Student: The target is a DUF6221 family protein from Nocardia nova: MTPDDFLSRLSAGLDRDDQLARAADKTRWLPEDKGITFEVDDMESDYSGRLAADTRANMDHIAHHSPARTLRQVEAIRKAVEEYQRRLPPPDDPALELDEVYRASWTGFQVAGELFLSALASIYADPAETGGES

The starting antibody Fv, numbered sequentially along each chain, is: VH: EVQLLESGGGLVQPGGSLRLSCAASGFTFSNYGMGWVRQAPGKGLEWVSSISSSGSSTYYADSVKGRFTISRDNSKNTLYLQMNSLRAEDTAVYYCAKLGGNPLNLAISYWGQGTLVTVSS VL: DIQMTQSPSSLSASVGDRVTITCRASQYILASLNWYQQKPGKAPKLLIYSASRLFSGVPSRFSGSGSGTDFTLTISSLQPEDFATYYCQQSYNNRLTFGQGTKVEIK

Backbone model:
């Protein structure tokens, strides 16, 4: 899997999470004794519903991972990737041609960046790709 | 001084073929991705194709995929574009483009002066 | 493909004016947005890369801003030599698409 593949996977995953969370964010997720109550406020219906959870642990997990939390995670990851991006050398930096020590330091920075992107992209990897076998 | 010198443009009939070359100097060619950008007369810029520094990855605009082939020879510091099944809408000035070496920094830092390709009966 | 939409298509301004050109991506592209200047009969030149980074040798009156989908190129005090067409271009995926261009004319 190449660096281009990691970036593409990460981007598609973040876009999907953003889309799903924004659609769900029109609802309030209210933890209750036996589940989560959510309410949707739109012009065509006064919709509410309830998500039952088998155990307290399941309910706490679901409530903790609200749409608002997902949106904050997406934003944080996007900003972190942008910070890395802004610190890359200029595309034609002449010191990369002329100064071996400078070039080696930027190569090290780029390798670390690829490990960073690969780790983040693993959030969105299929189980088969991560060795999530049997 | 970075220099990118295109050649191989000219007049060709529809359905014909043409091979563009770009001779590069003034930088370590094998460290950088390369690409082709075209501009039809009086029109805007259109990305055509790009190739990774090693040549292992190639990318094409949908308008040219299957008809054009980008390649490079790092021992000769030369970028190529093989254009087959040419159409009138392929008429443009074709620019050789030097890219960055990182997927998050692929800005075109240097451009050639362009070579004109005219596809006409 | 990621579509890049520039606004305006053209503008006229006087020397000394502040000029703003916008570029919108059809999807989130991080800060992978580059700006080019092209004068008639010449190849384009890189002005701004990674949305806000000034390329070497480019005058400081040029600046870029934005991330995600909405980006801006600003010329703080327009000079006679700034008559040109300006292009944004995404480099987020390996398909490097350009905006349609903005022609800047000096009154």
């Amino acid at each position: 899997m190449t660096p281009d593949d990691f970036l593409s996977r990460l981007s598609a995953g973040l876009d999907r999470d953003d889309q799903l969370a924004r659609a769900a964010d029109k609802t309030r997720w209210l933890p209750e004794d036996k589940g989560i109550t959510f309410e949707v406020d739109d012009m065509e219906s006064d919709y509410s519903g309830r998500l039952a959870a088998d155990t307290r642990a399941n309910m706490d997990h679901i409530a903790h991972h609200s749409p608002a939390r997902t949106l904050r995670q997406v934003e944080a990851i996007r900003k972190a990737v942008e910070e890395y991006q802004r610190r890359l050398p200029p595309p034609d930096d002449p010191a990369l041609e002329l100064d071996e020590v400078y070039r080696a330091s930027w190569t090290g920075f780029q390798v670390a960046g690829e490990l960073f992107l690969s780790a983040l992209a693993s959030i969105y990897a299929d189980p088969a790709e991560t060795g999530g076998e049997s | 001084e970075v220099q990118l010198l295109e050649s191989g443009g000219g007049l060709v009939q529809p359905g014909g073929s043409l091979r563009l070359s770009c001779a590069a100097s003034g930088f370590t060619f094998s460290n950088y991705g390369m690409g082709w950008v075209r501009q039809a007369p009086g029109k805007g810029l259109e990305w055509v194709s790009s190739i990774s520094s090693s040549g292992s990855s190639t990318y094409y605009a949908d308008s040219v995929k299957g008809r054009f082939t980008i390649s490079r020879d790092n021992s000769k510091n030369t970028l190529y574009l093989q254009m087959n099944s040419l159409r009138a809408e392929d008429t443009a000035v074709y620019y050789c483009a030097k890219l960055g070496g990182n997927p998050l920094n692929l800005a075109i830092s240097y451009w050639g002066q362009g070579t004109l390709v005219t596809v006409s009966s | 493909d990621i579509q890049m939409t520039q606004s305006p298509s053209s503008l006229s301004a006087s020397v000394g004016d502040r000029v703003t050109i916008t570029c919108r991506a059809s999807q989130y592209i991080l800060a992978s947005l580059n700006w080019y200047q092209q004068k008639p009969g010449k190849a384009p030149k890189l002005l701004i890369y990674s949305a806000s980074r000034l390329f070497s040798g480019v005058p400081s009156r040029f600046s870029g801003s934005g991330s995600g989908t909405d980006f801006t190129l600003t010329i703080s005090s327009l000079q006679p030599e700034d008559f040109a067409t300006y292009y944004c271009q995404q480099s987020y995926n390996n398909r490097l698409t350009f905006g349609q261009g903005t022609k800047v004319e000096i009154k």

Tutor: Every complex here is a computed model, and every binding outcome a prediction rather than a measurement.

Student: The first mutant is light S91D+Y92A, in CDR-L3. Light S91 has no steady contact, while light Y92 packs against and hydrogen-bonds to target S11. Is weaker binding predicted than for the starting design?

Tutor: Yes, far weaker binding is predicted, and no reliable bound arrangement emerges. Shrinking the tyrosine to alanine or adding a charge beside it could be responsible.

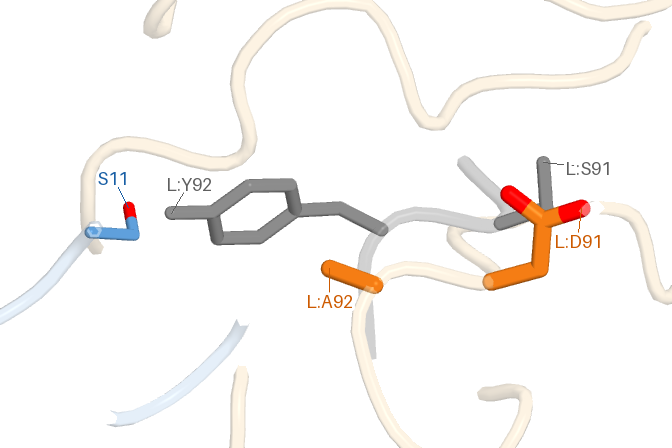
Light S91D+Y92A is shown with target S11, with old side chains gray, new ones orange and target residues blue. Throughout, dashed lines are the polar contacts of just the one model drawn; the description keeps to bonds found in a majority of the models.

Student: Heavy Y110 hydrogen-bonds to target D92, and the backbone of light A31 to target Q85. Tell me whether heavy Y110N + light A31E affects binding.

Tutor: It seems to: predicted binding weakens greatly, again without a trustworthy complex. Glutamate may be repelled by target E82, though losing the tyrosine could also matter.

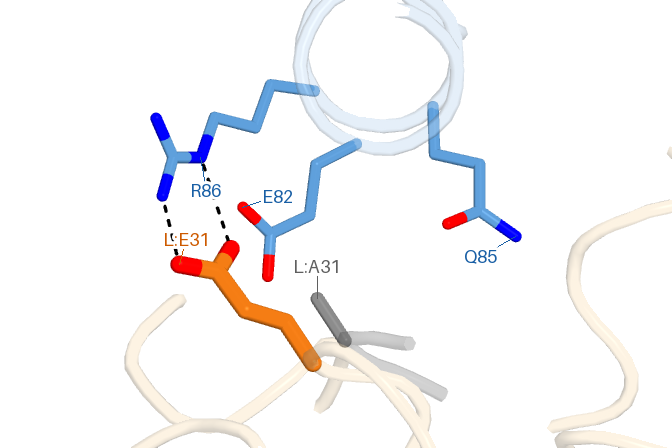
Light A31E is shown with target E82, Q85 and R86.

Student: Does light A31R alone, at that CDR-L1 contact with target Q85, render the binder less effective?

Tutor: No; it is predicted to be about equally effective, so the starting design stays. Arginine keeps the backbone bond and lies against target E82 and R86. Repulsion from R86, and the loss of light Y92's bond to target S11, may offset that packing.

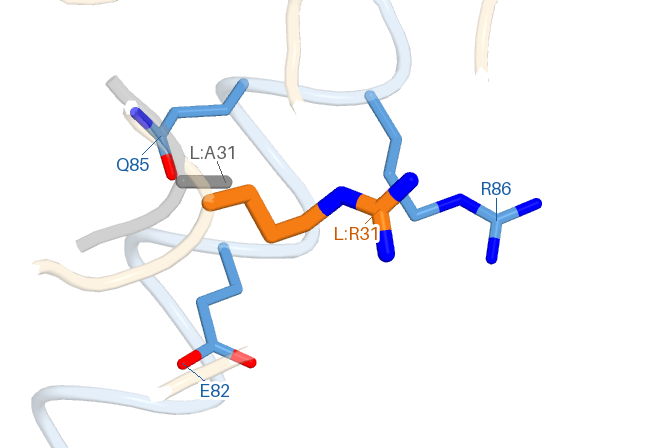
Light A31R is shown with target E82, Q85 and R86.

Student: Heavy S109 rests on target P91 and D92, and light S50 grazes target Q85. Is heavy S109T + light S50P expected to bind less well?

Tutor: Yes, weaker binding is expected. Threonine adds a hydrogen bond to target D92 and proline packs against Q85, but heavy N105 lets go of target P89 and P91. Loosening that hold on the proline-rich loop may outweigh the gains.

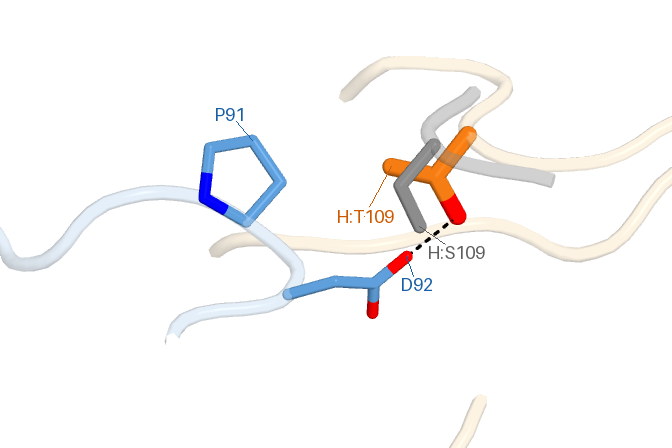
Heavy S109T is shown with target P91 and D92.

Student: Heavy N31, in CDR-H1, has no steady partner, and light Y92 sits on target S11. Does heavy N31W + light Y92L affect binding?

Tutor: It seems to: predicted binding improves, and this becomes the best design so far. Tryptophan lies against target E97 and R103, while leucine covers target L7, S8 and S11. Both plausibly bury more surface, but their contributions can't be separated.

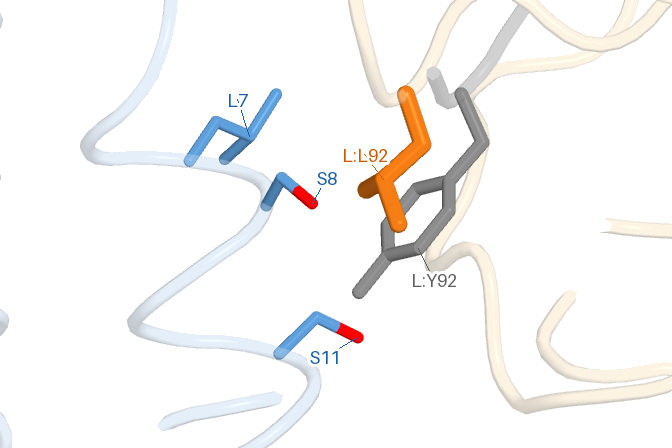
Light Y92L is shown with target L7, S8 and S11.

Student: Heavy F27 only brushes target E97, and heavy Y59 target T2 and D4. Does heavy F27W+Y59S make that design less effective?

Tutor: No; it is about as effective in the prediction, and isn't kept. Tryptophan remains at the fringe and serine finds no lasting partner, suggesting that neither position bears much load.

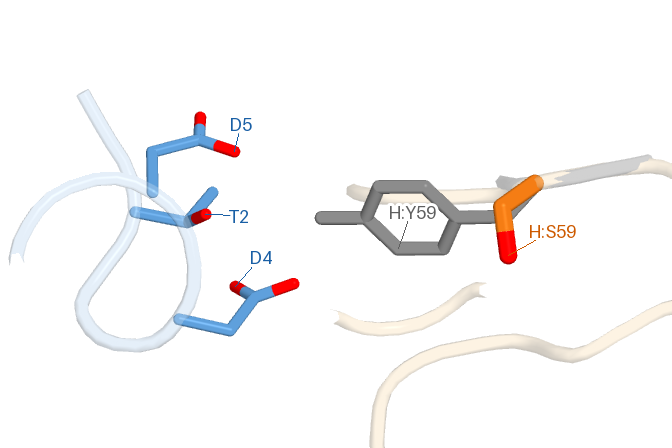
Heavy Y59S is shown with target T2, D4 and D5.

Student: Heavy N105, in CDR-H3, bonds to the backbone of target P89 and packs against P91. Light S32 hydrogen-bonds to target Q85. Is heavy N105D + light S32I predicted to bind less well than the best design so far?

Tutor: Yes, much weaker binding is predicted. Aspartate leaves the loop, probably because it cannot donate a hydrogen bond to a backbone carbonyl. Isoleucine touches target Q85 but cannot bond to it. Either loss could be costly.

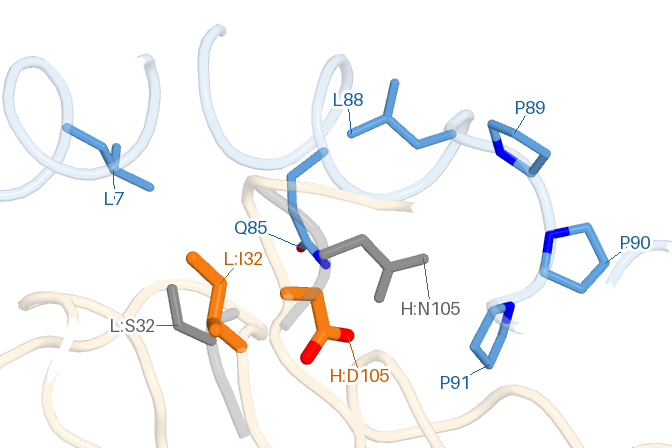
Heavy N105D + light S32I is shown with target L7, Q85 and L88 through P91.

Student: Light F55, in CDR-L2, lies against target P91 and D92. Tell me whether light F55Y affects binding.

Tutor: It doesn't appear to in the model, so phenylalanine stays. The ring packs as before and the hydroxyl bonds to target D92, perhaps only replacing a bond to water.

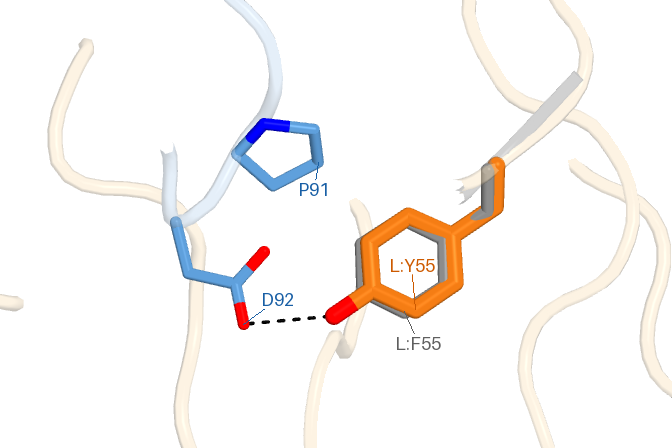
Light F55Y is shown with target P91 and D92.

Student: Light Y28 packs against target R78 and bonds to E82 and, through its own backbone, to S11. Light L92 covers target L7, S8 and S11. Does light Y28F+L92F render the binder less effective?

Tutor: Yes, far less effective by prediction. Light F28 keeps target R78 but loses the hydrogen bonds, and light F92 no longer reaches target S8. Neighboring contacts slip too, so the missing hydroxyl or the bulkier ring may unseat this edge.

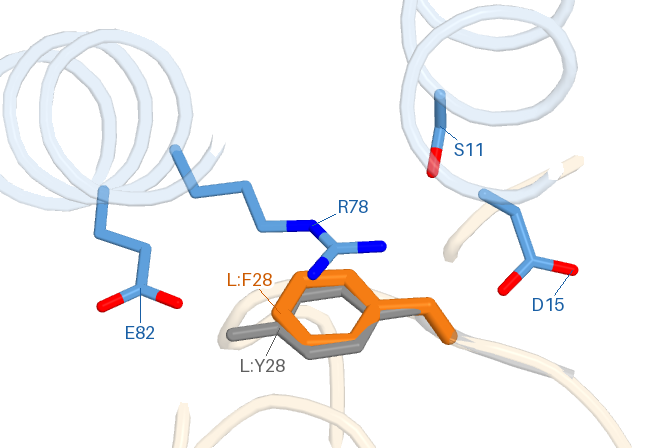
Light Y28F is shown with target S11, D15, R78 and E82.

Student: Light S32 bonds to target Q85, and light S50 now bonds to that residue's backbone. Is weaker binding expected from light S32T+S50N?

Tutor: Yes, weaker binding is expected. Both bonds survive, but light A31 stops packing against target Q85, and light S67 loses a bond to target E82. Slightly larger side chains may crowd this spot.

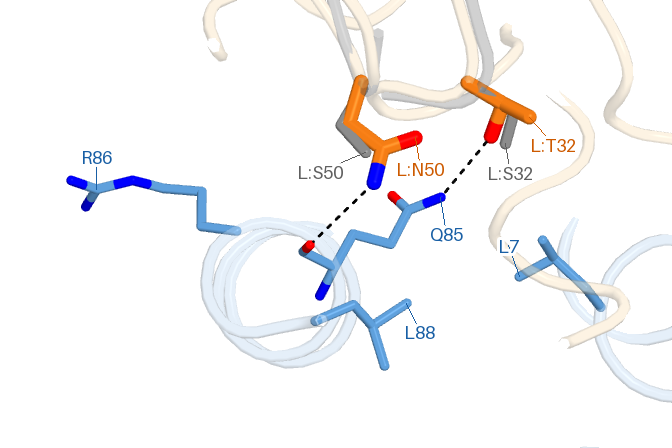
Light S32T+S50N is shown with target L7, Q85, R86 and L88.

Student: Heavy N102, in CDR-H3, rests against target Q110. Does heavy N102S affect binding?

Tutor: It doesn't appear to; the prediction is about level, and asparagine stays. Serine hydrogen-bonds to target E114 instead, which looks like an even trade.

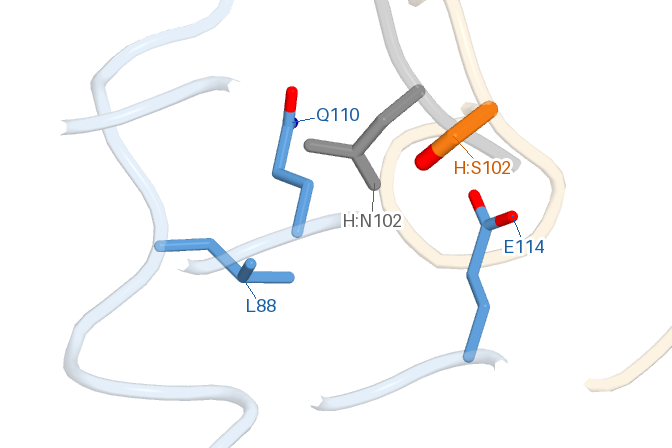
Heavy N102S is shown with target L88, Q110 and E114.

Student: Light S32 bonds to target Q85, and light Y49, in the framework, lies on target P90 and P91. Does light S32Y+Y49F make the binder less effective?

Tutor: Yes, it is predicted to be less effective. Phenylalanine still covers the prolines. The new tyrosine packs against target L7 and Q85 without serine's bond, and light L30 and A31 lose packing there. Crowding again seems plausible, though neither substitution is isolated.

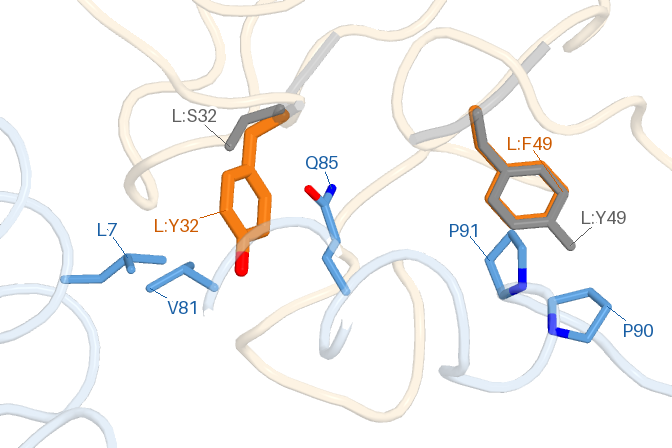
Light S32Y+Y49F is shown with target L7, V81, Q85, P90 and P91.

Student: Heavy L104, in CDR-H3, nestles against target L7, Y84 and L117. Is heavy L104Q predicted to bind less well?

Tutor: No; better binding is predicted, and it becomes the best design so far. Glutamine retains only target L117, so its own contacts don't explain the gain. The loop may settle differently: heavy K98 forms a salt bridge and heavy S109 a hydrogen bond with target D92, while heavy Y110 gives up its bond there.

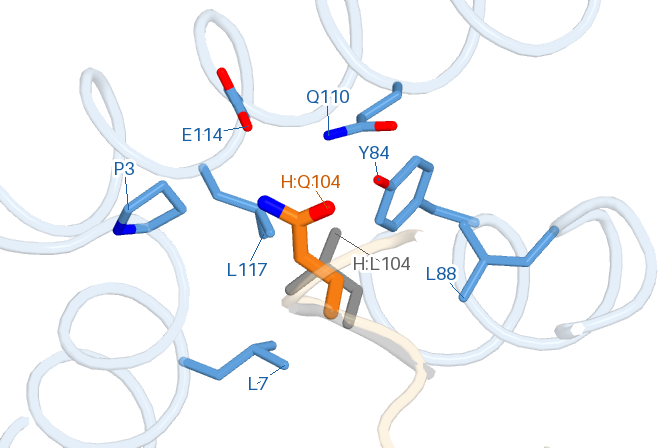
Heavy L104Q is shown with target P3, L7, Y84, L88, Q110, E114 and L117.

Student: Heavy Y59 skims target T2 and D4, while light Y28 engages target S11, R78 and E82. Tell me whether heavy Y59R + light Y28H affects binding.

Tutor: It doesn't appear to in the prediction, and neither is kept. Arginine forms salt bridges with target D4 and D5. Histidine holds target S11 and R78 but loses E82, and CDR-H3 sheds some contacts, so gains and losses may cancel.

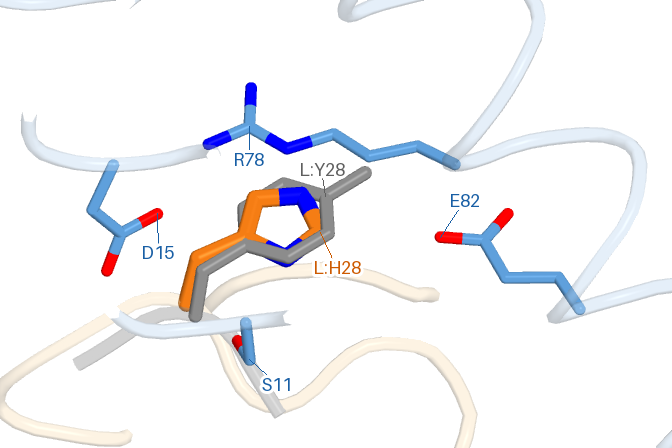
Light Y28H is shown with target S11, D15, R78 and E82.

Student: Heavy L106 has no steady contact. Light A31 touches target E82 and Q85, bonding to Q85 through its backbone. Does heavy L106K + light A31R render the binder less effective?

Tutor: No, it is predicted to be more effective, and is now the best design so far. Arginine adds packing against target R86 despite their like charges, and lysine just reaches target D4. Heavy Q104 gains a bond to the backbone of target P3, and heavy Y32 one to target D92. Extra positive charge may suit this acidic target, but light A31R alone made little difference in the starting design, so the credit is uncertain.

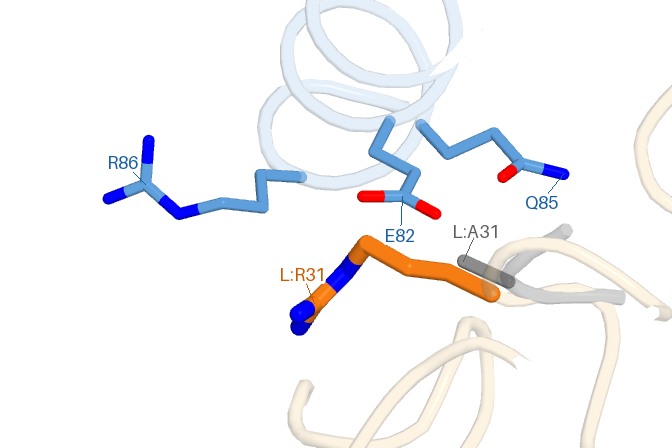
Light A31R is shown with target E82, Q85 and R86.

Student: Heavy K98 pairs with target D92, and heavy Q104 contacts target P3 and L117. Is heavy K98N+Q104M expected to bind less well?

Tutor: Yes, weaker binding is expected. Methionine spreads over target Y84, G113, E114 and L117 but lacks the bond to P3. The salt bridge disappears, and heavy S109 also releases target D92. Those polar losses probably outweigh the packing.

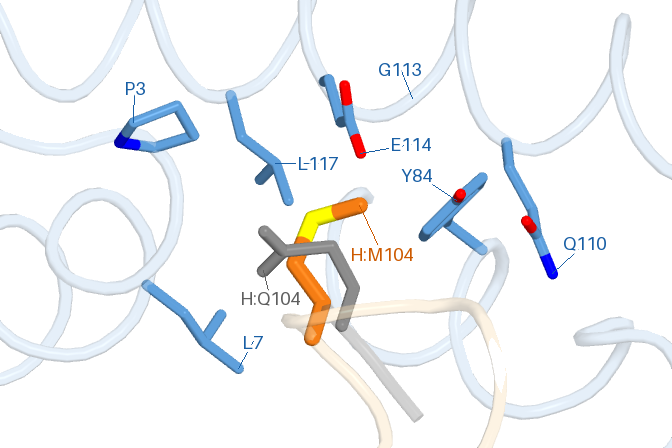
Heavy Q104M is shown with target P3, L7, Y84, Q110, G113, E114 and L117.

Student: Which design comes out best overall?

Tutor: The one carrying heavy N31W+L104Q+L106K and light A31R+Y92L, predicted to bind far better than the start, with a confidently modelled interface: VH: EVQLLESGGGLVQPGGSLRLSCAASGFTFSWYGMGWVRQAPGKGLEWVSSISSSGSSTYYADSVKGRFTISRDNSKNTLYLQMNSLRAEDTAVYYCAKLGGNPQNKAISYWGQGTLVTVSS VL: DIQMTQSPSSLSASVGDRVTITCRASQYILRSLNWYQQKPGKAPKLLIYSASRLFSGVPSRFSGSGSGTDFTLTISSLQPEDFATYYCQQSLNNRLTFGQGTKVEIK

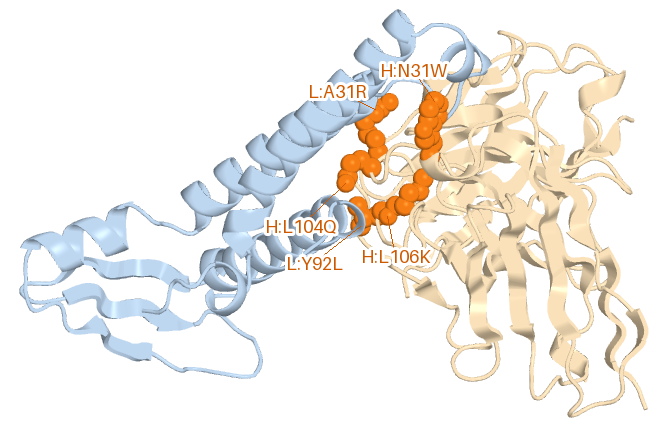
The final complex is shown with the target pale blue, the binder pale orange and side chains that differ from the start as orange spheres.

Student: What does this target want from a binder?

Tutor: The predictions favor a firm hold on its loop from P89 to D92: an amide donor at heavy N105, rings at light Y49 and F55, and heavy K98, S109 and Y32 offering charge and hydroxyls to target D92. Around target Q85, they favor small polar serines at light 32 and 50. Light Y28 and L92 cover the helical surface at target R78, E82, L7 and S11, heavy W31 adds a broad ring against target E97 and R103, and heavy 104 prefers glutamine to leucine. Positive side chains at heavy 106 and light 31 are favored together.

The predictions discourage new acidic residues at light 31, light 91 or heavy 105, larger side chains at light 32 or 50, and giving up the heavy K98 salt bridge. Those warnings all come from paired substitutions, so the blame on any one position remains an inference.